# Designing a nanobody against a DUF1659 protein

The target is a DUF1659 domain-containing protein from Bacillales.

Target sequence: MADQIPVSSTLRIDFETGLTEKGDIAFKRRSFTNIKTEATAEQLFSTAVAISSVQNYPMSEVTRVDTYSLIG

Starting nanobody, numbered sequentially along the chain: QVQLQESGGGLVQAGGSLRLTCALSERDFSIKAVGWFRQPPGKEREFVASLFGVFGYPHYTDSVKGRFTISRDNAENTLYLQMNSLKTEDTAVYYCAAGRRGKSTRAEYFDYWGQGTQVTVSS

Predicted complex (target, then binder):
């Protein structure tokens, strides 16, 4: 039987930086690596909101990326 | 499938205000953008305003900035367009739209459309 062990977590925040002449939305992604794997969704969301409040581009999306090692 | 129904259109004098309402028939979390388009008489449909993403950041076409405000009430599943300081050139059929891709203000990125509500601004 296989199991999974948490290895790393990254918090990704997408900011809208503008609108192209064609009407497409331009984004800038900020990634925060070395996030504690036990951090909760609530903790990460609150962190993203705090960062958004002190910078100029509007926040568009918040995601977390988790990596697991598989062991059998 | 989500359905959209506009209301609140009508006849108004220049300088007046109207509030358009768009009722969405159901909550669909896959929708990434909602917005308003309009079709002036004898012209192609054009973008007016939209909200993108989870946080609903607004975008407006230049001719309505400062006069129109888009907003959303998620509890009521309703999109609004507050139109102030109306001009005769704002006369058009206004359409509510929603899209799953959420990456553009172009009409081709909007998958669901209302039937439209007429706004007529008289001088």
């Amino acid at each position: 039987m296989a199991d999974q062990i948490p290895v790393s977590s990254t918090l990704r925040i997408d900011f809208e930086t503008g609108l192209t002449e064609k009407g497409d939305i331009a984004f800038k992604r900020r990634s925060f690596t070395n996030i504690k794997t036990e951090a909760t969704a609530e903790q990460l969301f609150s962190t993203a909101v705090a960062i958004s409040s002190v910078q100029n581009y509007p926040m568009s999306e918040v995601t977390r990326v988790d990596t697991y090692s598989l062991i059998g | 499938q989500v359905q959209l129904q506009e209301s609140g259109g009508g006849l108004v004098q220049a300088g007046g205000s109207l509030r358009l309402t768009c009722a969405l028939s159901e909550r669909d979390f896959s929708i990434k953008a909602v917005g308003w388009f309009r079709q002036p008489p004898g012209k192609e449909r054009e973008f007016v305003a939209s909200l993108f993403g989870v946080f609903g950041y607004p975008h407006y076409t230049d001719s309505v900035k400062g006069r129109f405000t888009i907003s959303r009430d998620n509890a009521e599943n309703t999109l609004y367009l507050q139109m102030n300081s109306l001009k005769t050139e704002d006369t058009a059929v206004y359409y509510c739209a929603a899209g799953r891709r959420g990456k553009s203000t172009r009409a081709e990125y909007f998958d669901y459309w209302g039937q439209g509500t007429q706004v007529t601004v008289s001088s």

All structures and effects described here are predictions from a structural model, plausible but unverified by measurement.

## Design 1

Problem: What does S104Y do to binding?

Solution: It weakens predicted binding, so the starting nanobody remains the parent, the best design so far. S104 in CDR3 hydrogen-bonds to the backbone of target G23 and to target D24, against which it also packs. With tyrosine, the model cannot place the nanobody reliably. The ring is probably too large to put its hydroxyl where serine's sits.

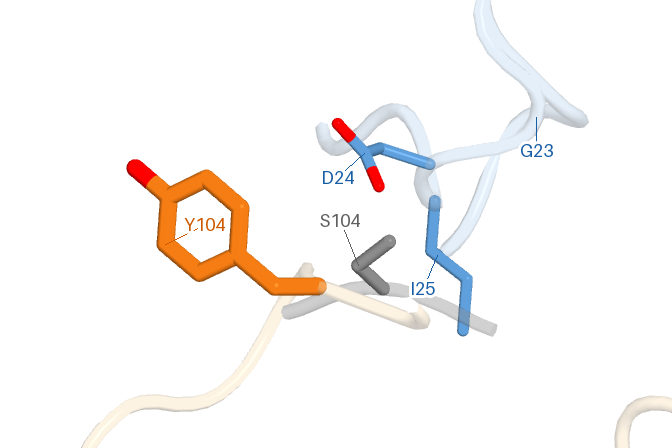
S104Y near target G23, D24 and I25, with the old side chain gray, the new one orange and target residues blue. Dashes in these pictures mark polar contacts in a single prediction; the discussion ignores those that don't recur across predictions.

## Design 2

Problem: F55A+K103T+T105I: good idea or bad idea for binding?

Solution: Good idea; predicted affinity rises, and this becomes the parent. In CDR3, T103 keeps the backbone hydrogen bond to target I25 and adds packing against target F27. I105 gives up threonine's extra hydrogen bond to target G23 but keeps the backbone one, and packs against target L19 and G23. Both branched side chains appear to suit these nonpolar neighbors.

In CDR2, F55 lay against target F45 and M59, whereas alanine only grazes M59, which binder V54 now contacts. Binder S104 loses its packing on target D24. The gain cannot be assigned to any single substitution.

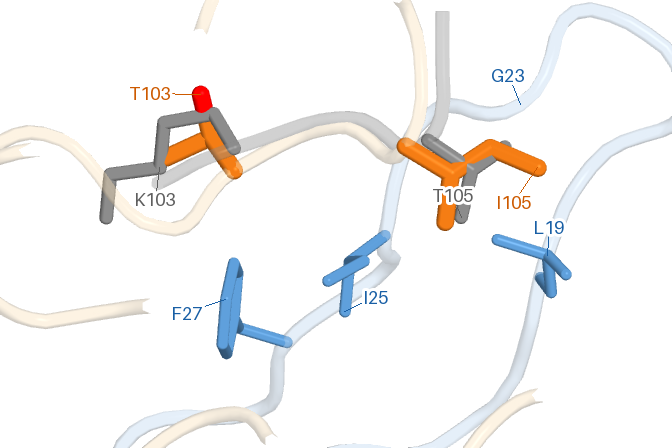
K103T and T105I beside target L19, G23, I25 and F27.

## Design 3

Problem: K32R+T103Y+R106F would impair recognition of the target. True?

Solution: True; predicted recognition is severely impaired, and no dependable complex emerges. In the parent, K32 in CDR1 forms a salt bridge with target E61. R106 in CDR3 forms another with target D24 and hydrogen-bonds to the backbone of target K22. Arginine preserves the charge at 32, but phenylalanine can make neither bond at 106, and tyrosine at 103 may crowd target F27.

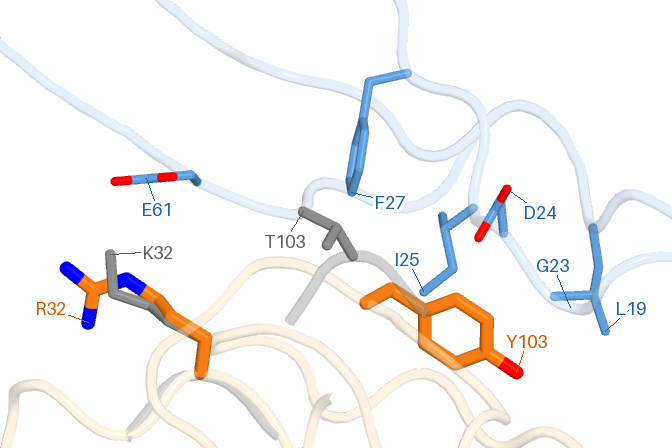
T103Y and K32R overlaid on the parent's pose, with target D24, I25, F27 and E61.

## Design 4

Problem: What does V54I+T103S+I105R do to binding?

Solution: It greatly weakens predicted binding and leaves the pose uncertain. The parent's V54 packs against target M59 and makes a backbone hydrogen bond with target S60. Isoleucine is a modest change there, while serine removes a methyl group near target F27 and arginine brings a charge toward target L19. Lost nonpolar packing in CDR3 is a plausible cause.

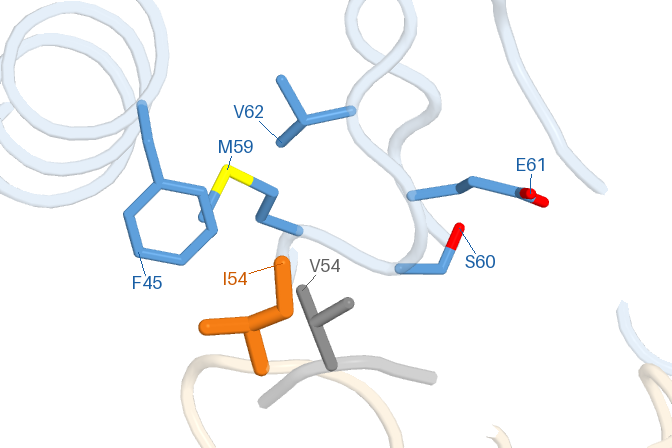
V54I among target F45, M59, S60, E61 and V62.

## Design 5

Problem: K32Y: good idea or bad idea for binding?

Solution: Bad idea; predicted binding drops sharply, and the model finds no convincing placement. Uncharged tyrosine cannot replace lysine's salt bridge to target E61. As this is the only substitution, position 32 itself matters, probably through its charge, although the ring's bulk may contribute.

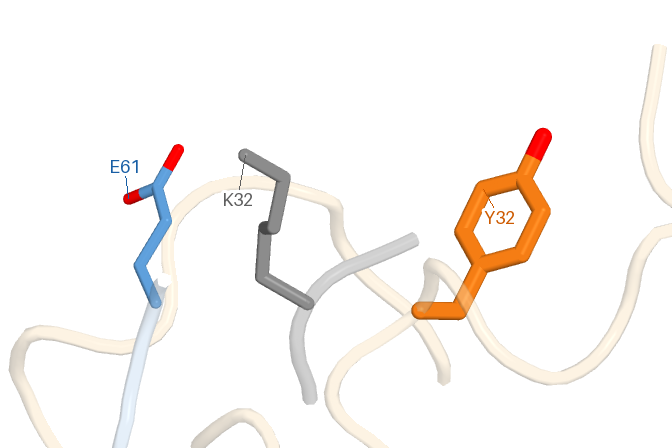
K32Y overlaid on the parent's pose, with target E61.

## Design 6

Problem: V54L+G56D would impair recognition of the target. True?

Solution: Not true; recognition is predicted to improve, and this becomes the parent. Valine packed only against target M59. Leucine also reaches F45 on a target helix and S60, E61 and V62 on a target strand, while keeping the backbone bond to S60. Binder A55 gains packing against target P58, and binder H59 against target I25.

Neither glycine nor aspartate at 56 touches the target consistently. Leucine's longer nonpolar reach is the likelier explanation, but an effect of D56 on the CDR2 loop cannot be excluded.

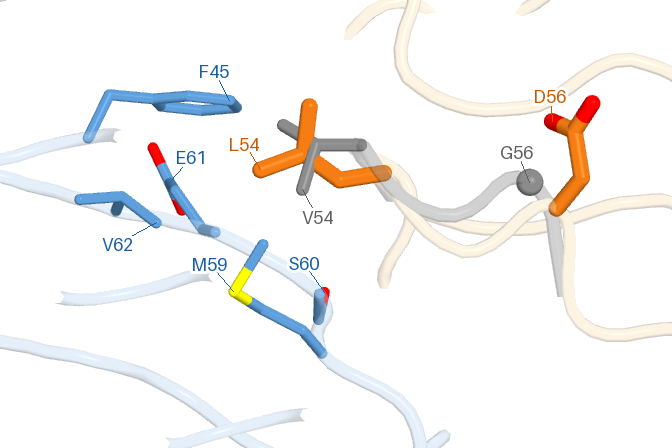
V54L and G56D with target F45, M59, S60, E61 and V62.

## Design 7

Problem: What does K32R+L54Y do to binding?

Solution: It weakens predicted binding. R32 preserves the salt bridge to target E61. Y54 keeps the backbone bond to target S60 and still lies against target F45 and M59, but no longer packs along S60 to V62. Binder H59 also loses its packing on target I25. This suggests that a flat ring fits less well than leucine, though arginine may share the cost.

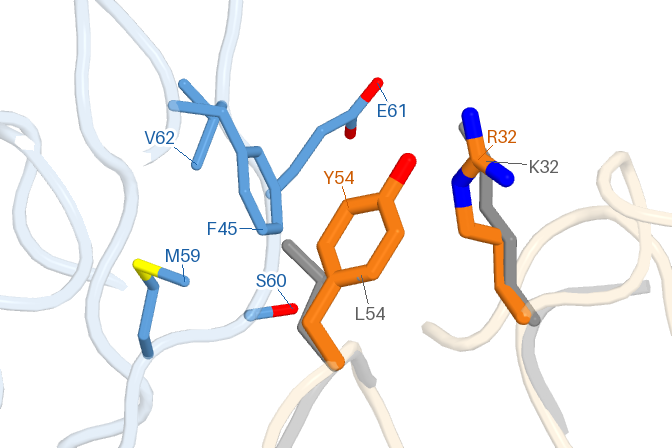
L54Y and K32R near target F45, M59, S60, E61 and V62.

## Design 8

Problem: G102I+T103M+S104H: good idea or bad idea for binding?

Solution: Bad idea; predicted affinity falls steeply, with no trustworthy pose. Binder G102 just brushes target I25 and F27, while T103 and S104 bond to the target strand from G23 to I25. Enlarging these consecutive residues may keep CDR3 from lying close enough to form its hydrogen bonds.

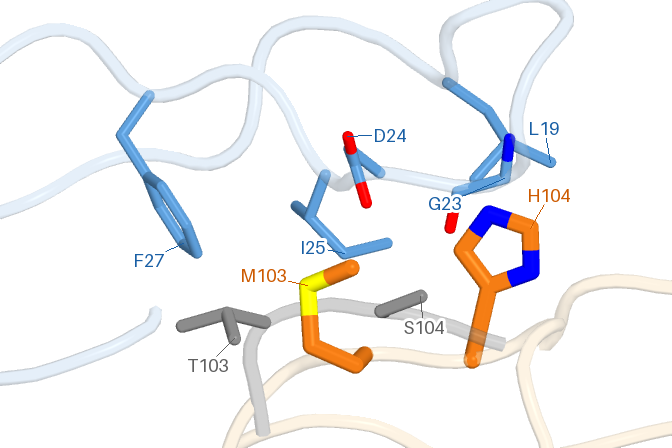
T103M and S104H overlaid on the parent's pose, with target G23, D24, I25 and F27.

## Design 9

Problem: A55F+R106K would impair recognition of the target. True?

Solution: True; the predicted impairment is large. Alanine packs against target P58 and makes a backbone hydrogen bond with target M59. Restoring phenylalanine loses both and puts the ring against M59, which binder L54 stops packing against. Binder H59 loses its packing on target I25 too. K106 keeps the salt bridge to target D24 but drops the bond to the target K22 backbone. Bulk at 55 may displace CDR2, though either substitution could contribute.

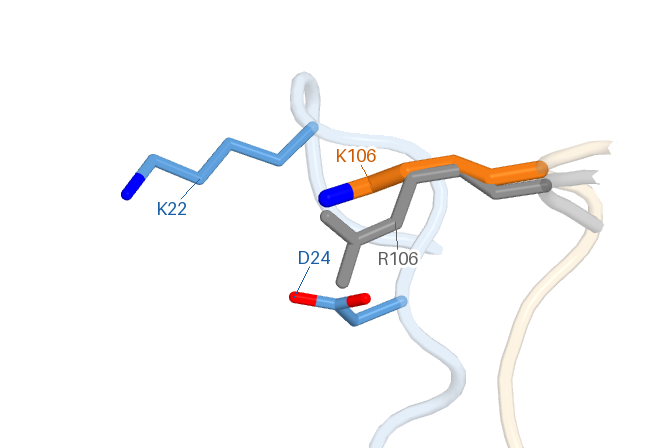
R106K beside target K22 and D24.

## Design 10

Problem: What does Y57H do to binding?

Solution: Nothing notable; predicted binding holds steady, and the parent keeps Y57. Both rings pack against target E16 and P58 from CDR2, and histidine adds a hydrogen bond to E16. The new bond brings no clear gain, perhaps because it only replaces bonds to water.

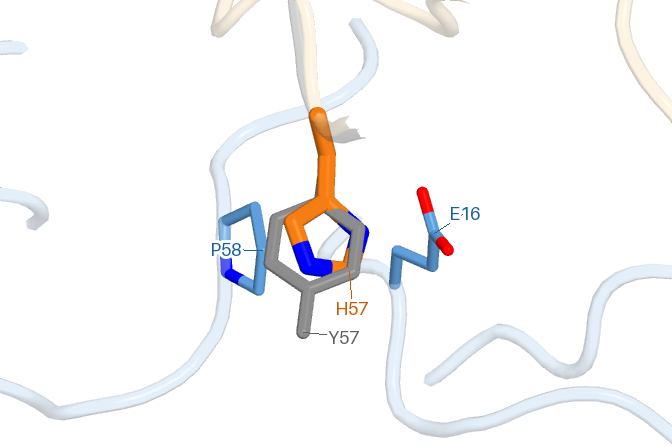
Y57H with target E16 and P58.

## Design 11

Problem: K32I+G53T+G102L: good idea or bad idea for binding?

Solution: Bad idea; predicted binding drops heavily, and the complex cannot be modelled with confidence. Isoleucine removes the charge that pairs with target E61. Binder G53 skims target M59 and S60, as G102 skims target I25 and F27, so side chains there may clash or strain the loops. Design 5 suggests that the change at 32 could be enough by itself.

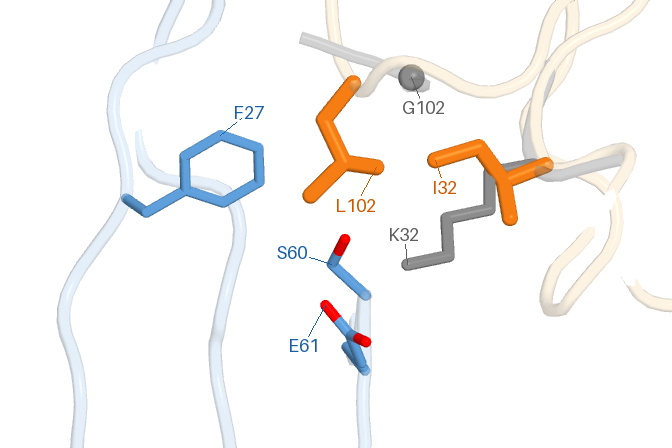
G102L and K32I overlaid on the parent's pose, with target F27, S60 and E61.

## Design 12

Problem: S104T+I105V+R106K would impair recognition of the target. True?

Solution: True; predicted recognition suffers greatly, despite the conservative chemistry. T104 keeps serine's hydrogen bonds. K106 keeps arginine's salt bridge and hydrogen bond and adds packing on target K22. V105 still packs against target L19 and G23 but loses the backbone bond to G23.

In CDR2, F52 gains packing on target F27 and S60, while L54 loses it on target M59 and H59 on target I25. The nanobody may have shifted, but these contacts do not fully explain so large a drop.

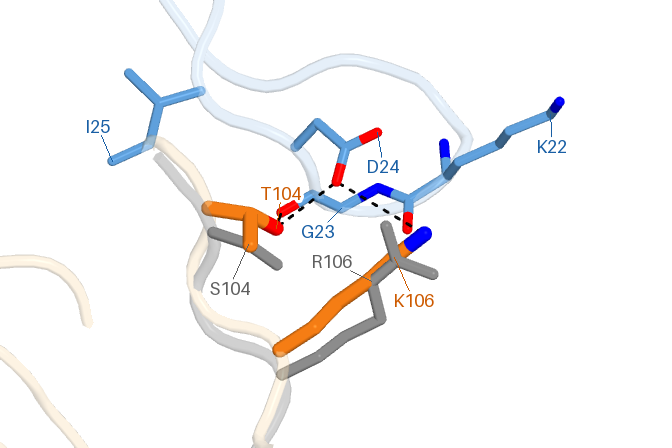
R106K and S104T beside target K22, G23, D24 and I25.

## Design 13

Problem: What does A55L+H59Y do to binding?

Solution: It weakens predicted binding substantially. L55 repeats the pattern of F55 in design 9: it packs against target M59 at the expense of binder L54, and loses alanine's backbone bond and its contact with target P58. Binder Y59 keeps histidine's hydrogen bond to target E16 but trades packing on target E16 and I25 for L19. Crowding at 55 is again a suspect, though it is not tested alone.

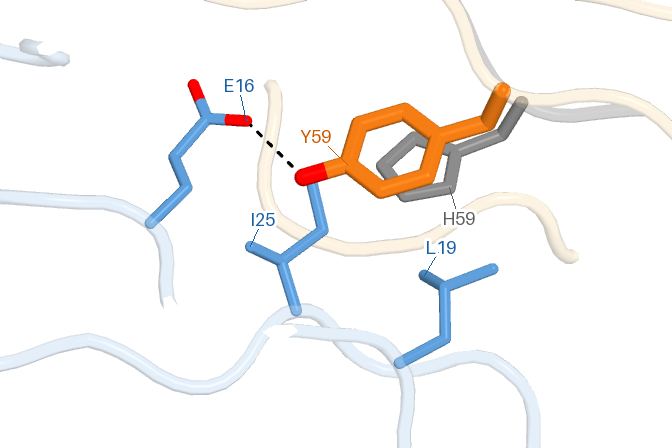
H59Y near target E16, L19 and I25.

## Design 14

Problem: T103H+S104Y+I105Q: good idea or bad idea for binding?

Solution: Bad idea; predicted affinity falls a long way, and no reliable pose is found. S104Y was already unfavorable alone. Here histidine also replaces the compact threonine beside target F27, and polar glutamine replaces the isoleucine against target L19, probably worsening the fit of CDR3.

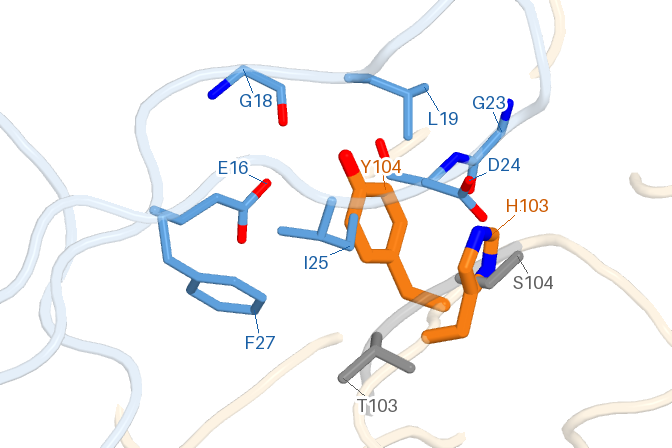
S104Y and T103H overlaid on the parent's pose, with target L19, G23, D24, I25 and F27.

## Design 15

Problem: L54A+A55R would impair recognition of the target. True?

Solution: True; predicted recognition is far poorer, and the nanobody's position becomes uncertain. Alanine at 54 is too short to match leucine's reach toward target F45 and V62, while arginine at 55 adds bulk and charge beside target P58 and M59. The pair reverses the large-then-small arrangement that seems to suit this surface.

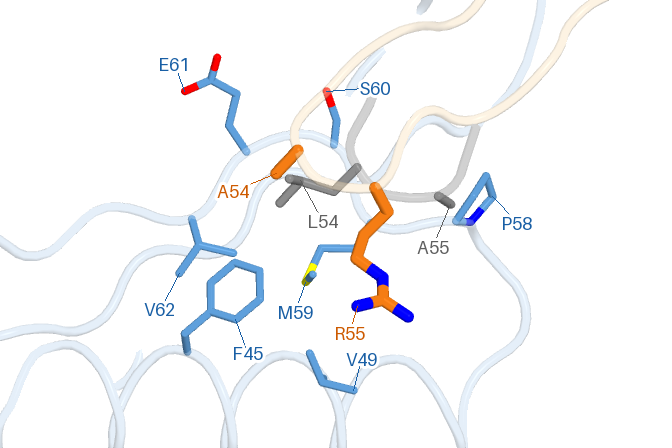
L54A and A55R with target F45, P58, M59 and V62.

## Design 16

Problem: What does T103P+R106K do to binding?

Solution: It weakens predicted binding markedly, leaving no credible pose. Proline lacks an amide hydrogen and restricts the backbone, so it could disrupt the pairing of position 103 with target I25. Lysine can still reach target D24 in designs 9 and 12, but both also fare much worse, so R106K cannot be assumed harmless.

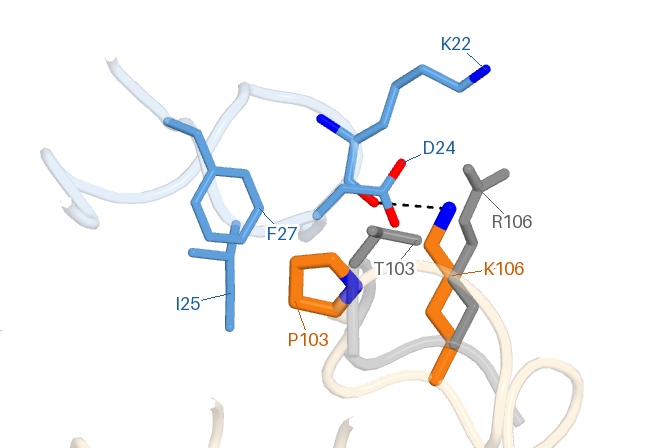
T103P and R106K near target K22, D24, I25 and F27.

## Design 17

Problem: K32S+T103I+S104Y: good idea or bad idea for binding?

Solution: Bad idea; predicted binding declines sharply, and the model cannot settle on a complex. Serine at 32 cannot form the salt bridge to target E61, and tyrosine again replaces the small hydrogen-bonding residue beside target G23 and D24. These likely liabilities hide whether isoleucine at 103 could suit target F27.

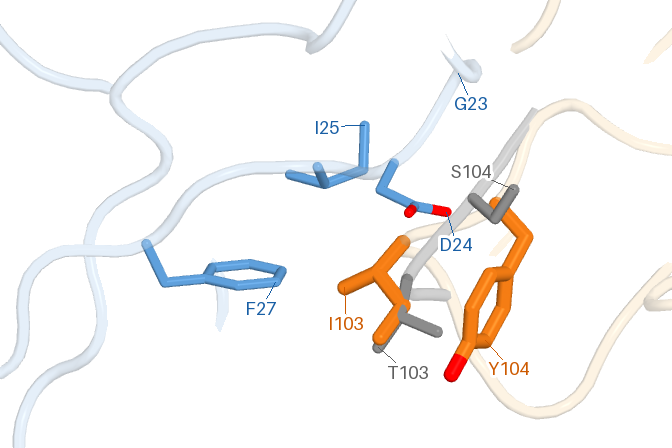
T103I and S104Y overlaid on the parent's pose, with target G23, D24, I25 and F27.

## Design 18

Problem: F52T would impair recognition of the target. True?

Solution: Not true; predicted recognition improves, and this becomes the parent. Phenylalanine in CDR2 only packed against target I25. Threonine keeps that contact and adds a hydrogen bond to target E16. Binder H59 stops packing against both residues but still bonds to E16. This lone substitution earns the credit, probably because a methyl and a hydroxyl together suit a spot where nonpolar and acidic residues meet.

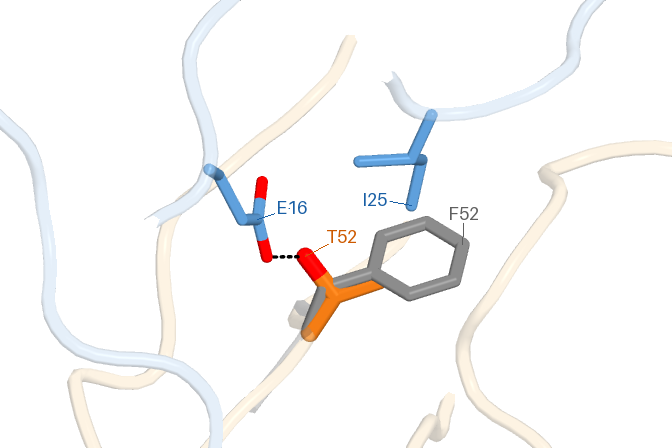
F52T beside target E16 and I25.

## Design 19

Problem: What does A55T+R106P do to binding?

Solution: It greatly weakens predicted binding, and no pose is well supported. In the parent, R106 packs against target K22, despite their like charges, and forms the salt bridge to target D24. Proline removes that charge and may distort CDR3, while threonine adds a branch beside target P58. Their separate effects are unknown.

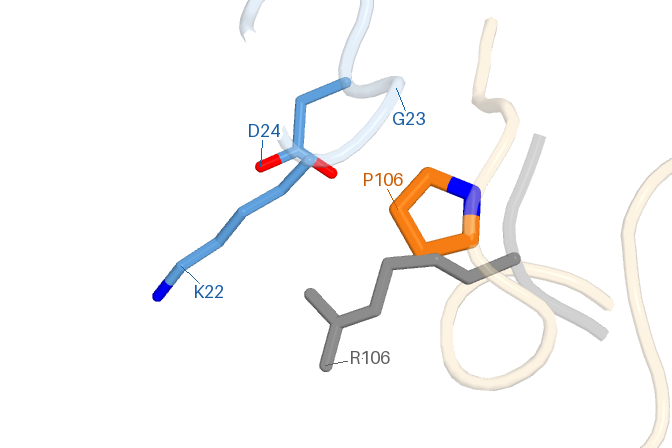
R106P near target K22, G23 and D24.

## What this target wants from a binder

Design 18 is the best overall, carrying F52T+V54L+F55A+G56D+K103T+T105I. It is predicted to bind far better than the starting nanobody, and its modelled interface is moderately confident.

Final sequence: QVQLQESGGGLVQAGGSLRLTCALSERDFSIKAVGWFRQPPGKEREFVASLTGLADYPHYTDSVKGRFTISRDNAENTLYLQMNSLKTEDTAVYYCAAGRRGTSIRAEYFDYWGQGTQVTVSS

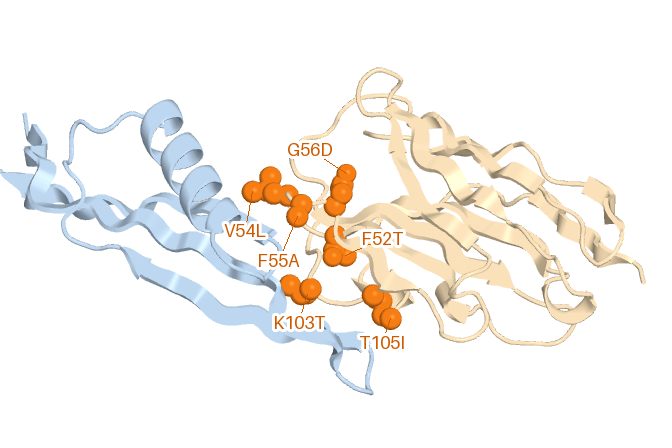
The whole final complex, with the target pale blue, the binder pale orange and side chains that differ from the start as orange spheres.

The predictions favor backbone hydrogen bonds from both CDR2 and CDR3, supported by closely fitted side chains. In CDR2, that means leucine at 54 against target F45 and M59 to V62, followed by a small alanine beside target P58. Threonine at 52 serves both target E16 and I25, with binder H59 also bonding to E16. Position 57 accepts tyrosine or histidine.

In CDR3, they favor compact T103 against target F27, small polar S104 at target G23 and D24, and nonpolar I105 against target L19. Positive charges at binder 32 and 106, best supplied here by lysine and arginine respectively, pair with target E61 and D24.

The predictions argue against removing those charges, adding bulk at 55 or 104, replacing glycines 53 and 102, or putting proline at 103 or 106. Of these warnings, only K32Y and S104Y are tested alone; the rest are inferred from combined substitutions.